The surface this binder covers is mostly helical: a stretch of leucines and isoleucines, with a tyrosine on a neighbouring loop and charged side chains scattered around them. It belongs to an XRE family transcriptional regulator from Enterococcus.

Target sequence: MEIGEKIKIARNNRGFTQEELVNQLNVSRTAVSDWENGRNYPDSKTLIQISDTLNRSIDKLLKDDLEFIKNRIRQ

The starting minibinder, 81 residues long: SNFLSEKEMNQIRTIAITNLKALIILVKKGRLTEGIREIIDEMKEVLREFFKIARRQGAFSEEDEEIEKLIEELEEVLAQQ

Predicted complex (target, then binder):
């Protein structure tokens, strides 16, 4: 599952609109929309903020990204 | 298969750069858990495999050099712990 889908699911589980997440992260509305729709990838500090704001483990997010890379190169 | 498209390589590079920078931040903040340490070790191994593929395809890039430098920085930060 790509990061944008994870952000959207986690945001919905917290009951946040995109605008509420924008306010919590202090980022642009365009940034959240771009992440969730796969048009952009969050930077490192923002990825950590996203995990903390959405009550998701940063360990899990990083592990999932690692598995994505592994699946692409070890098919 | 050990073949990667340009799109796949760029996706891997974007994820690697972001994740390595996040790992550096976490280690500097003292958030080095056993889980984070395992992720670091495995990420280094996986990225070595990626670099071999990129070199074999003639596609090793400046972004790959940046990734190598981030791995070195991460190792330096770990050694300071």
């Amino acid at each position: 599952m790509e990061i944008g889908e994870k952000i959207k699911i986690a945001r919905n589980n917290r009951g946040f609109t995109q605008e509420e997440l924008v306010n919590q992260l202090n980022v642009s509305r365009t940034a959240v929309s771009d992440w969730e729709n796969g048009r952009n990838y969050p930077d490192s500090k923002t990825l950590i903020q996203i995990s903390d704001t959405l009550n998701r483990s940063i360990d899990k997010l990083l592990k999932d990204d690692l598995e994505f890379i592994k699946n692409r190169i070890r098919q | 298969s050990n073949f990667l498209s340009e799109k796949e390589m760029n996706q891997i590079r974007t994820i690697a750069i972001t994740n390595l920078k996040a790992l550096i931040i976490l280690v500097k903040k003292g958030r080095l858990t056993e889980g984070i340490r395992e992720i670091i070790d495995e990420m280094k191994e996986v990225l070595r495999e990626f670099f071999k593929i990129a070199r074999r395809q003639g596609a090793f890039s400046e972004e790959d050099e940046e990734i190598e430098k981030l791995i070195e920085e991460l190792e330096e930060v770990l050694a300071q712990q």

Every structure and binding outcome here is a computed prediction, with nothing measured at the bench.

Two binder helices meet the target. On the first, Ile15 lies against the target's Tyr41, Asp65, Phe68 and Ile69, while Ala22 and Leu26 meet target Ile48. On the second, Ile39, Met43 and Val46 follow the target from Leu62 to Lys70. Each mutant is made from the running best and compared with it.

Modelling S5T, T18V and I25E together suggests essentially unchanged binding. Binder position 5, in a loop, makes no lasting contact either way. Val18 fits against target Tyr41, Asp43 and Ser44 as the similarly shaped threonine does, while Glu25 gives up isoleucine's contact with target Lys45 and only grazes Ile48. The starting design stays.

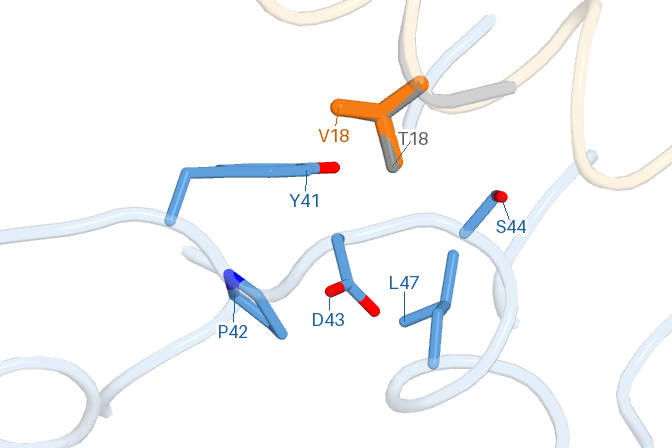
T18V beside target Tyr41, Asp43 and Ser44, with the old side chain gray, the new one orange and target residues blue. Only one of the repeated predictions is pictured each time, with dashes for its possible hydrogen bonds; the text counts only contacts that most of the models share.

With T18V and E42K, the predicted grip is tighter than before. Val18 again keeps threonine's neighbours. On the second helix, Glu42 forms salt bridges with target Lys63 and Lys70 but sits near the target's Glu67; Lys42 simply rests on target Leu66. Relief from that repulsion may help, though neither change is tested alone. Both are carried forward.

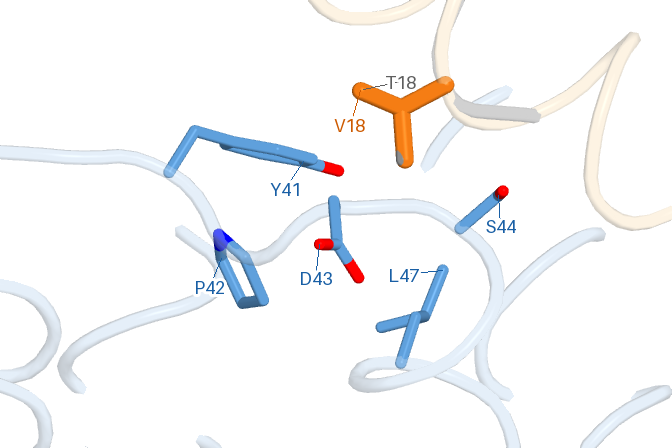
T18V with the target's Tyr41, Pro42, Asp43 and Ser44.

Built from the running best, the mutant with I15R and L26N is predicted to be the weaker binder. Arg15 gains salt bridges to target Glu2 and Asp65 but leaves Phe68 and Ile69. Asn26 hardly reaches target Ile48 and Ile58, which leucine covers. The new charge pairs apparently cannot repay the lost hydrophobic packing, and both changes are dropped.

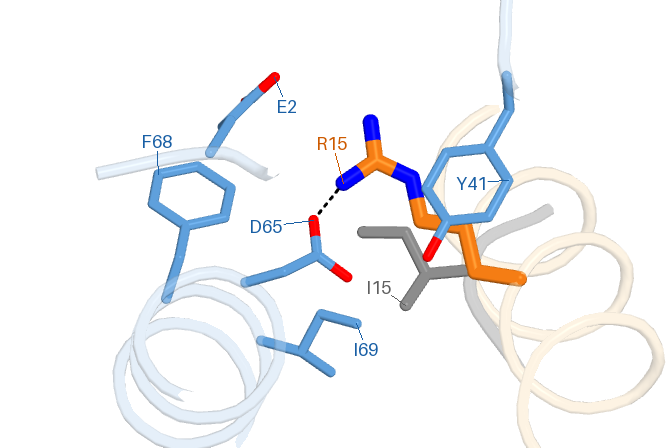
I15R among target Glu2, Tyr41, Asp65, Phe68 and Ile69.

For I15D, L23R and I39M, the computed verdict is strongly detrimental. Asp15 hydrogen-bonds to target Tyr41 but loses isoleucine's packing and brings a negative charge close to target Asp65. Arg23 trades target Leu62 for a salt bridge with Asp59, and Met39 lets go of target Asp59, Leu62 and Lys63. Stripping nonpolar contact from both helices probably explains the damage; nothing is kept.

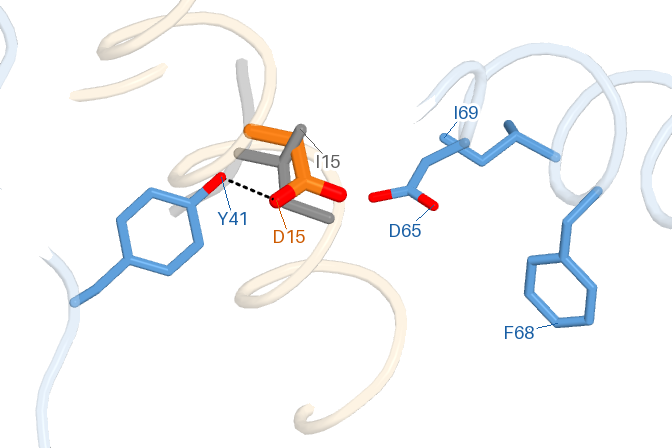
I15D against target Tyr41, Asp65, Phe68 and Ile69.

The combination of Q11R, I39F and I53L is a predicted gain for binding. On the first helix, Arg11 keeps glutamine's contact with target Phe68 and adds a salt bridge to Glu2. Phe39 retains target Leu62 and Lys63 and exchanges Asp59 for Leu66, a plausible partner for an aromatic ring. Leu53 draws back from target Ile73. The credit cannot be divided, and all three join the running best.

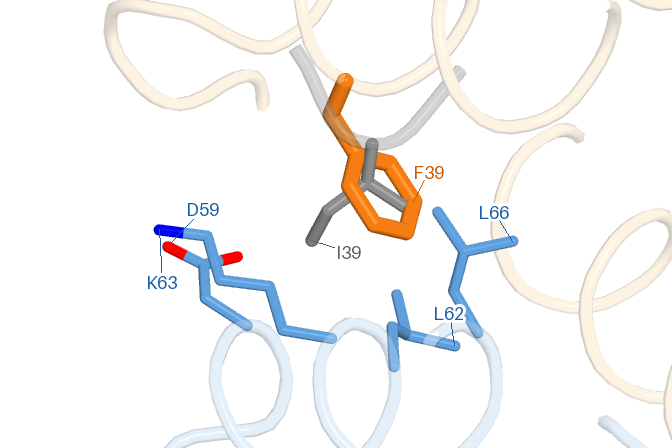
I39F beside target Asp59, Leu62, Lys63 and Leu66.

Modelling A22R suggests far poorer binding, and it is discarded. The binder's Ala22 tucks against target Ser44 and Ile48, whereas the arginine mutant cannot be placed on the target with any confidence. Most likely, a space suited to a methyl group cannot take a long, charged side chain.

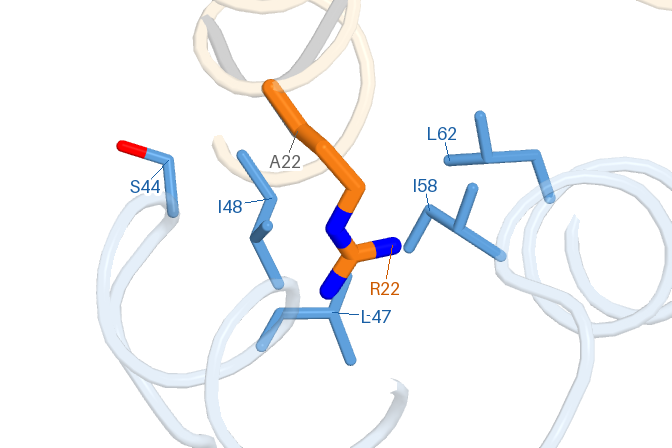
A22R laid onto the earlier design's pose, near target Ser44, Leu47 and Ile48.

With L23A and L26H, the expected grip is looser than before. Ala23 falls short of target Leu62, which leucine reaches. His26 still meets target Ile48 and Ile58, but offers them a more polar surface, and binder Arg31 loses its salt bridge to target Asp52. Either change could be responsible, and neither stays.

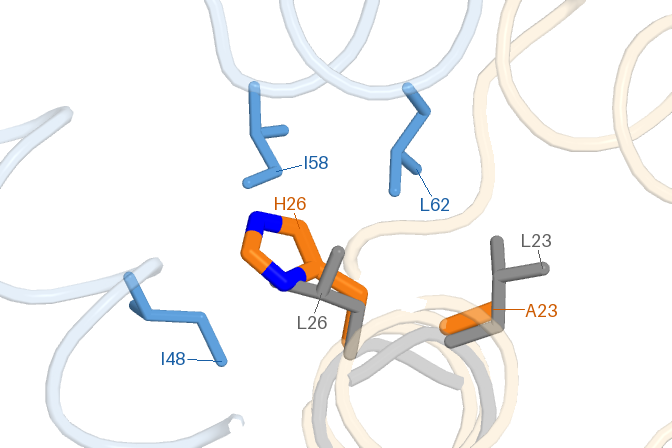
L26H and L23A facing target Ile48, Ile58 and Leu62.

The V46A mutant, set against the running best, is the stronger binder in the prediction. Valine presses on target Leu66, Ile69 and Lys70, which alanine only brushes. Meanwhile binder residues 2 to 4 gain contacts with target Arg72 and Ile73, although binder Asn19 loses target Asp65 and binder Ile15 loses Phe68. The smaller side chain may let the binder settle differently. Ala46 is kept.

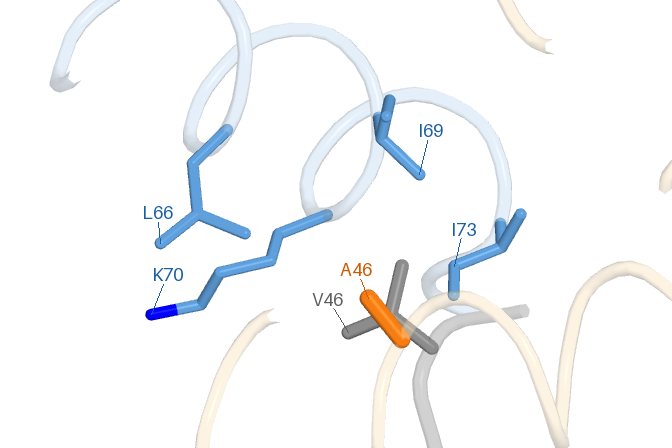
V46A opposite target Leu66, Ile69, Lys70 and Ile73.

For L23F with E49T, the computed verdict is beneficial. By now binder Leu23 has no stable partner, and phenylalanine only skims target Ile58 and Leu62. On the second helix, Thr49 touches target Ile73 just as glutamate does. These contacts do not explain the gain, but both changes go forward.

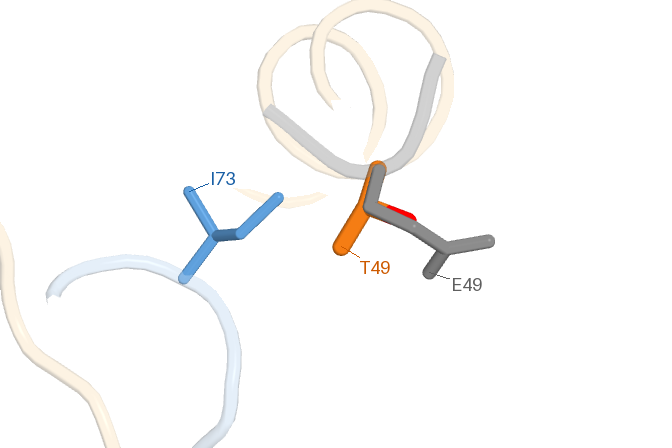
E49T next to target Ile73.

Together, N2V, K42E and T49E are predicted to be binding-neutral. In the binder's opening loop, Val2 replaces asparagine's hydrogen bond to the backbone of target Ile73 with packing. Glu42 keeps target Leu66 and regains both the Lys70 salt bridge and the unfavorable neighbour Glu67, while Glu49 stays on target Ile73. Two earlier changes are thus reversed without evident cost here. The running best stands.

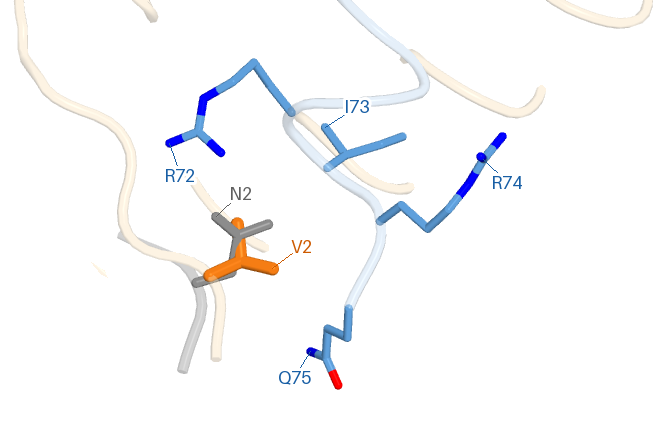
N2V beside target Arg72, Ile73, Arg74 and Gln75.

Modelling N2V alone suggests unchanged binding, so Asn2 stays. Valine's packing on target Ile73 and Gln75 seems to offset the lost hydrogen bond. It is therefore unlikely to be masking a penalty from the two glutamates in the previous mutant.

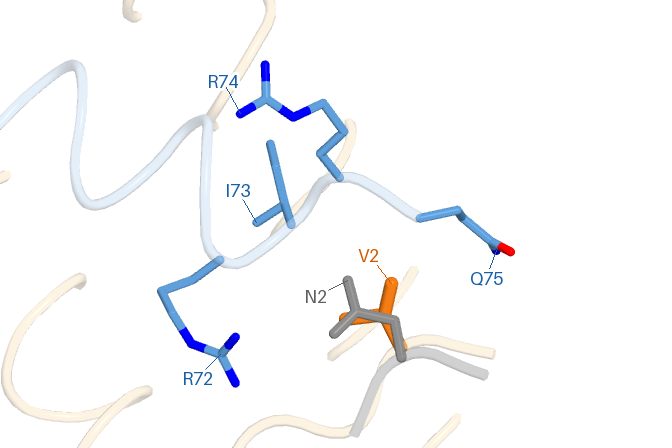
N2V at the target's end, from Arg72 to Gln75.

With E8D, R11Q and N19T, all on the first helix, the modelled grip is no tighter or looser. The shorter Asp8 preserves the salt bridge to target Arg72. Gln11 keeps target Phe68 and swaps Glu2 for Met1, and Thr19 keeps target Leu62 while losing the hydrogen bond to Tyr41. Enough seems to survive to make an even trade, and none is adopted.

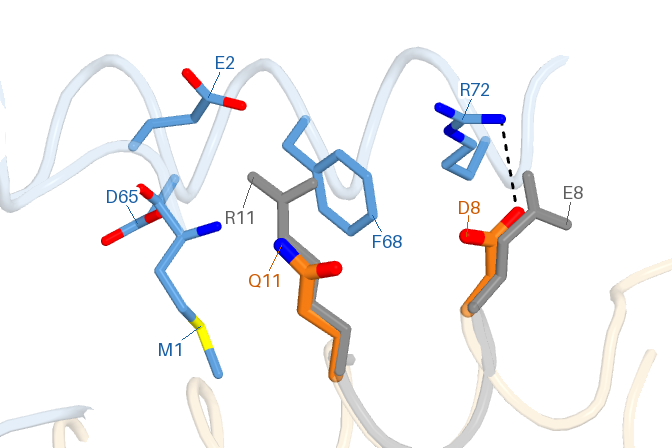
R11Q and E8D with target Met1, Glu2, Phe68 and Arg72.

The mutant carrying R11G and I36N is expected to bind more weakly than the running best. Glycine has no side chain to replace arginine's contacts with target Glu2 and Phe68. On the second helix, Asn36 exchanges packing on target Ile58 for a hydrogen bond to Asp59. Lost packing at either site could be the cause, and the pair is set aside.

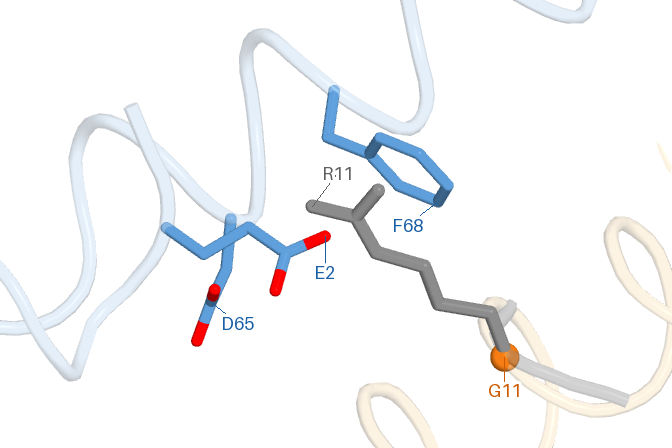
R11G near target Glu2, Asp65 and Phe68.

For N19Y, the predicted verdict is detrimental. Binder Asn19 hydrogen-bonds to target Tyr41 and touches Leu62. Tyrosine does both, adds a hydrogen bond to target Asp65 and reaches Leu47. Elsewhere, however, binder Asn2, Ile12 and Val18 lose target Gln75, Phe68 and Asp43 respectively. The bulky ring may gain local contacts at the expense of the wider fit, and Asn19 remains.

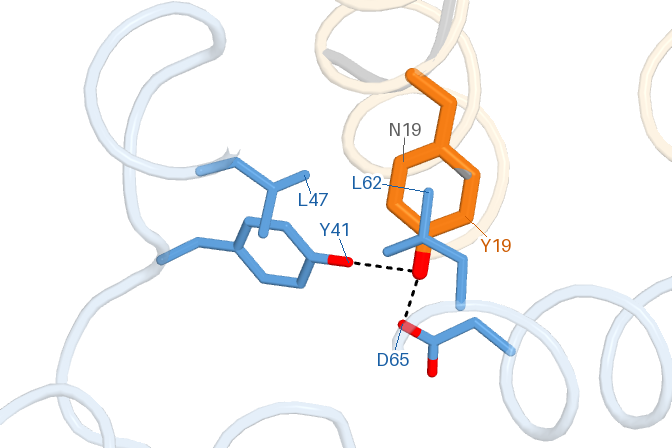
N19Y among target Tyr41, Leu47, Leu62 and Asp65.

N2V with I36L is computed to be binding-neutral. Val2 again trades a hydrogen bond for packing at target Ile73, and Leu36 touches target Ile58 more lightly than isoleucine does. A looser hydrophobic contact appears tolerable here. Neither change is retained.

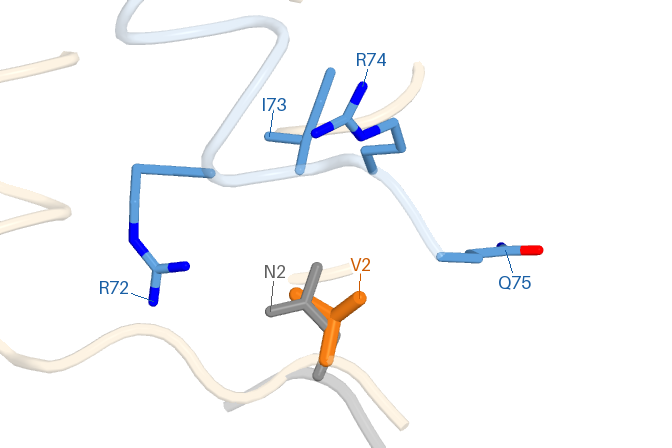
N2V alongside target Ile73 and Gln75.

Modelling N2V, E8D and N19G suggests much the same binding, leaving the running best in place. Val2 packs as before, and Asp8 holds target Arg72 while also touching Phe68. Gly19 loses the hydrogen bond to target Tyr41 and most of the contact with Leu62. Binder position 19 seems to accept shrinking more readily than growth.

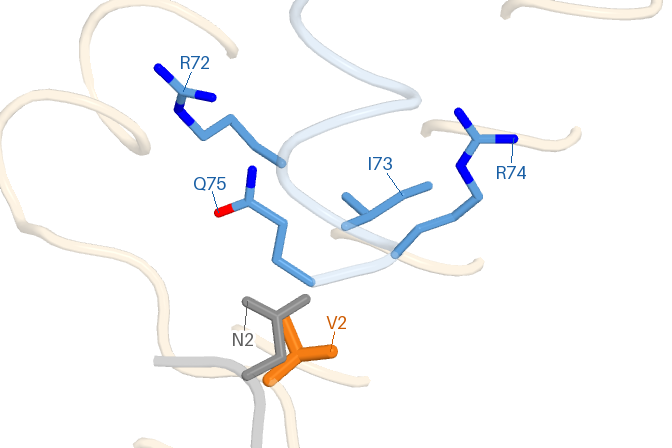
N2V and the target segment from Arg72 to Gln75.

With E8D, R11T and A46R, the predicted grip is about what it was. Asp8 keeps the salt bridge to target Arg72, and Thr11 keeps target Phe68 but not Glu2. Arg46 goes well beyond alanine's light touch, lying along target Leu66, Lys70 and Ile73 and hydrogen-bonding to the Leu66 backbone. Repulsion from Lys70 may cancel that benefit. The changes are not kept, but they suggest that position 46 need not be small.

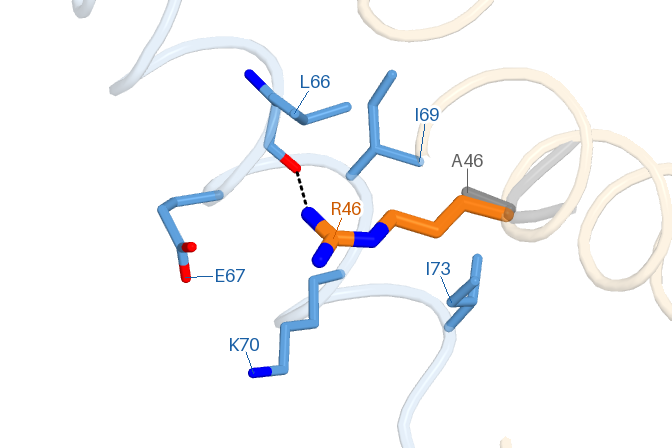
A46R beside target Leu66, Glu67, Lys70 and Ile73.

The best design overall carries Q11R, T18V, L23F, I39F, E42K, V46A, E49T and I53L. It is predicted to bind far better than the start, with a confidently modelled interface.

Final sequence: SNFLSEKEMNRIRTIAIVNLKAFIILVKKGRLTEGIREFIDKMKEALRTFFKLARRQGAFSEEDEEIEKLIEELEEVLAQQ

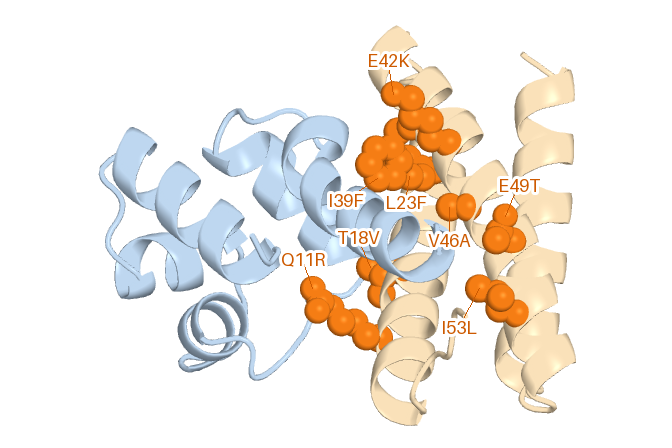
The final complex, with the target pale blue, the binder pale orange and side chains that differ from the start as orange spheres.

For this target, the predictions favor hydrophobic coverage from both binder helices: Ile15 against target Tyr41 and Ile69, Leu26 against Ile48 and Ile58, and Phe39 and Met43 over Leu62, Leu66 and Ile69. They also favor sizeable nonpolar residues at binder positions 23 and 36, alanine at 22 and a modest side chain at 19. At binder position 46, alanine beats valine. Toward the edge, either acid at position 8 can pair with target Arg72, and several side chains at 11 can cover target Phe68.

The clearest things to avoid are arginine at binder position 22 and tyrosine at 19, each tested alone. Combined changes also argue against charge at 15, polar residues at 26 or 36, and glycine at 11. In these predictions, a new salt bridge or hydrogen bond is a poor substitute for the central hydrophobic packing.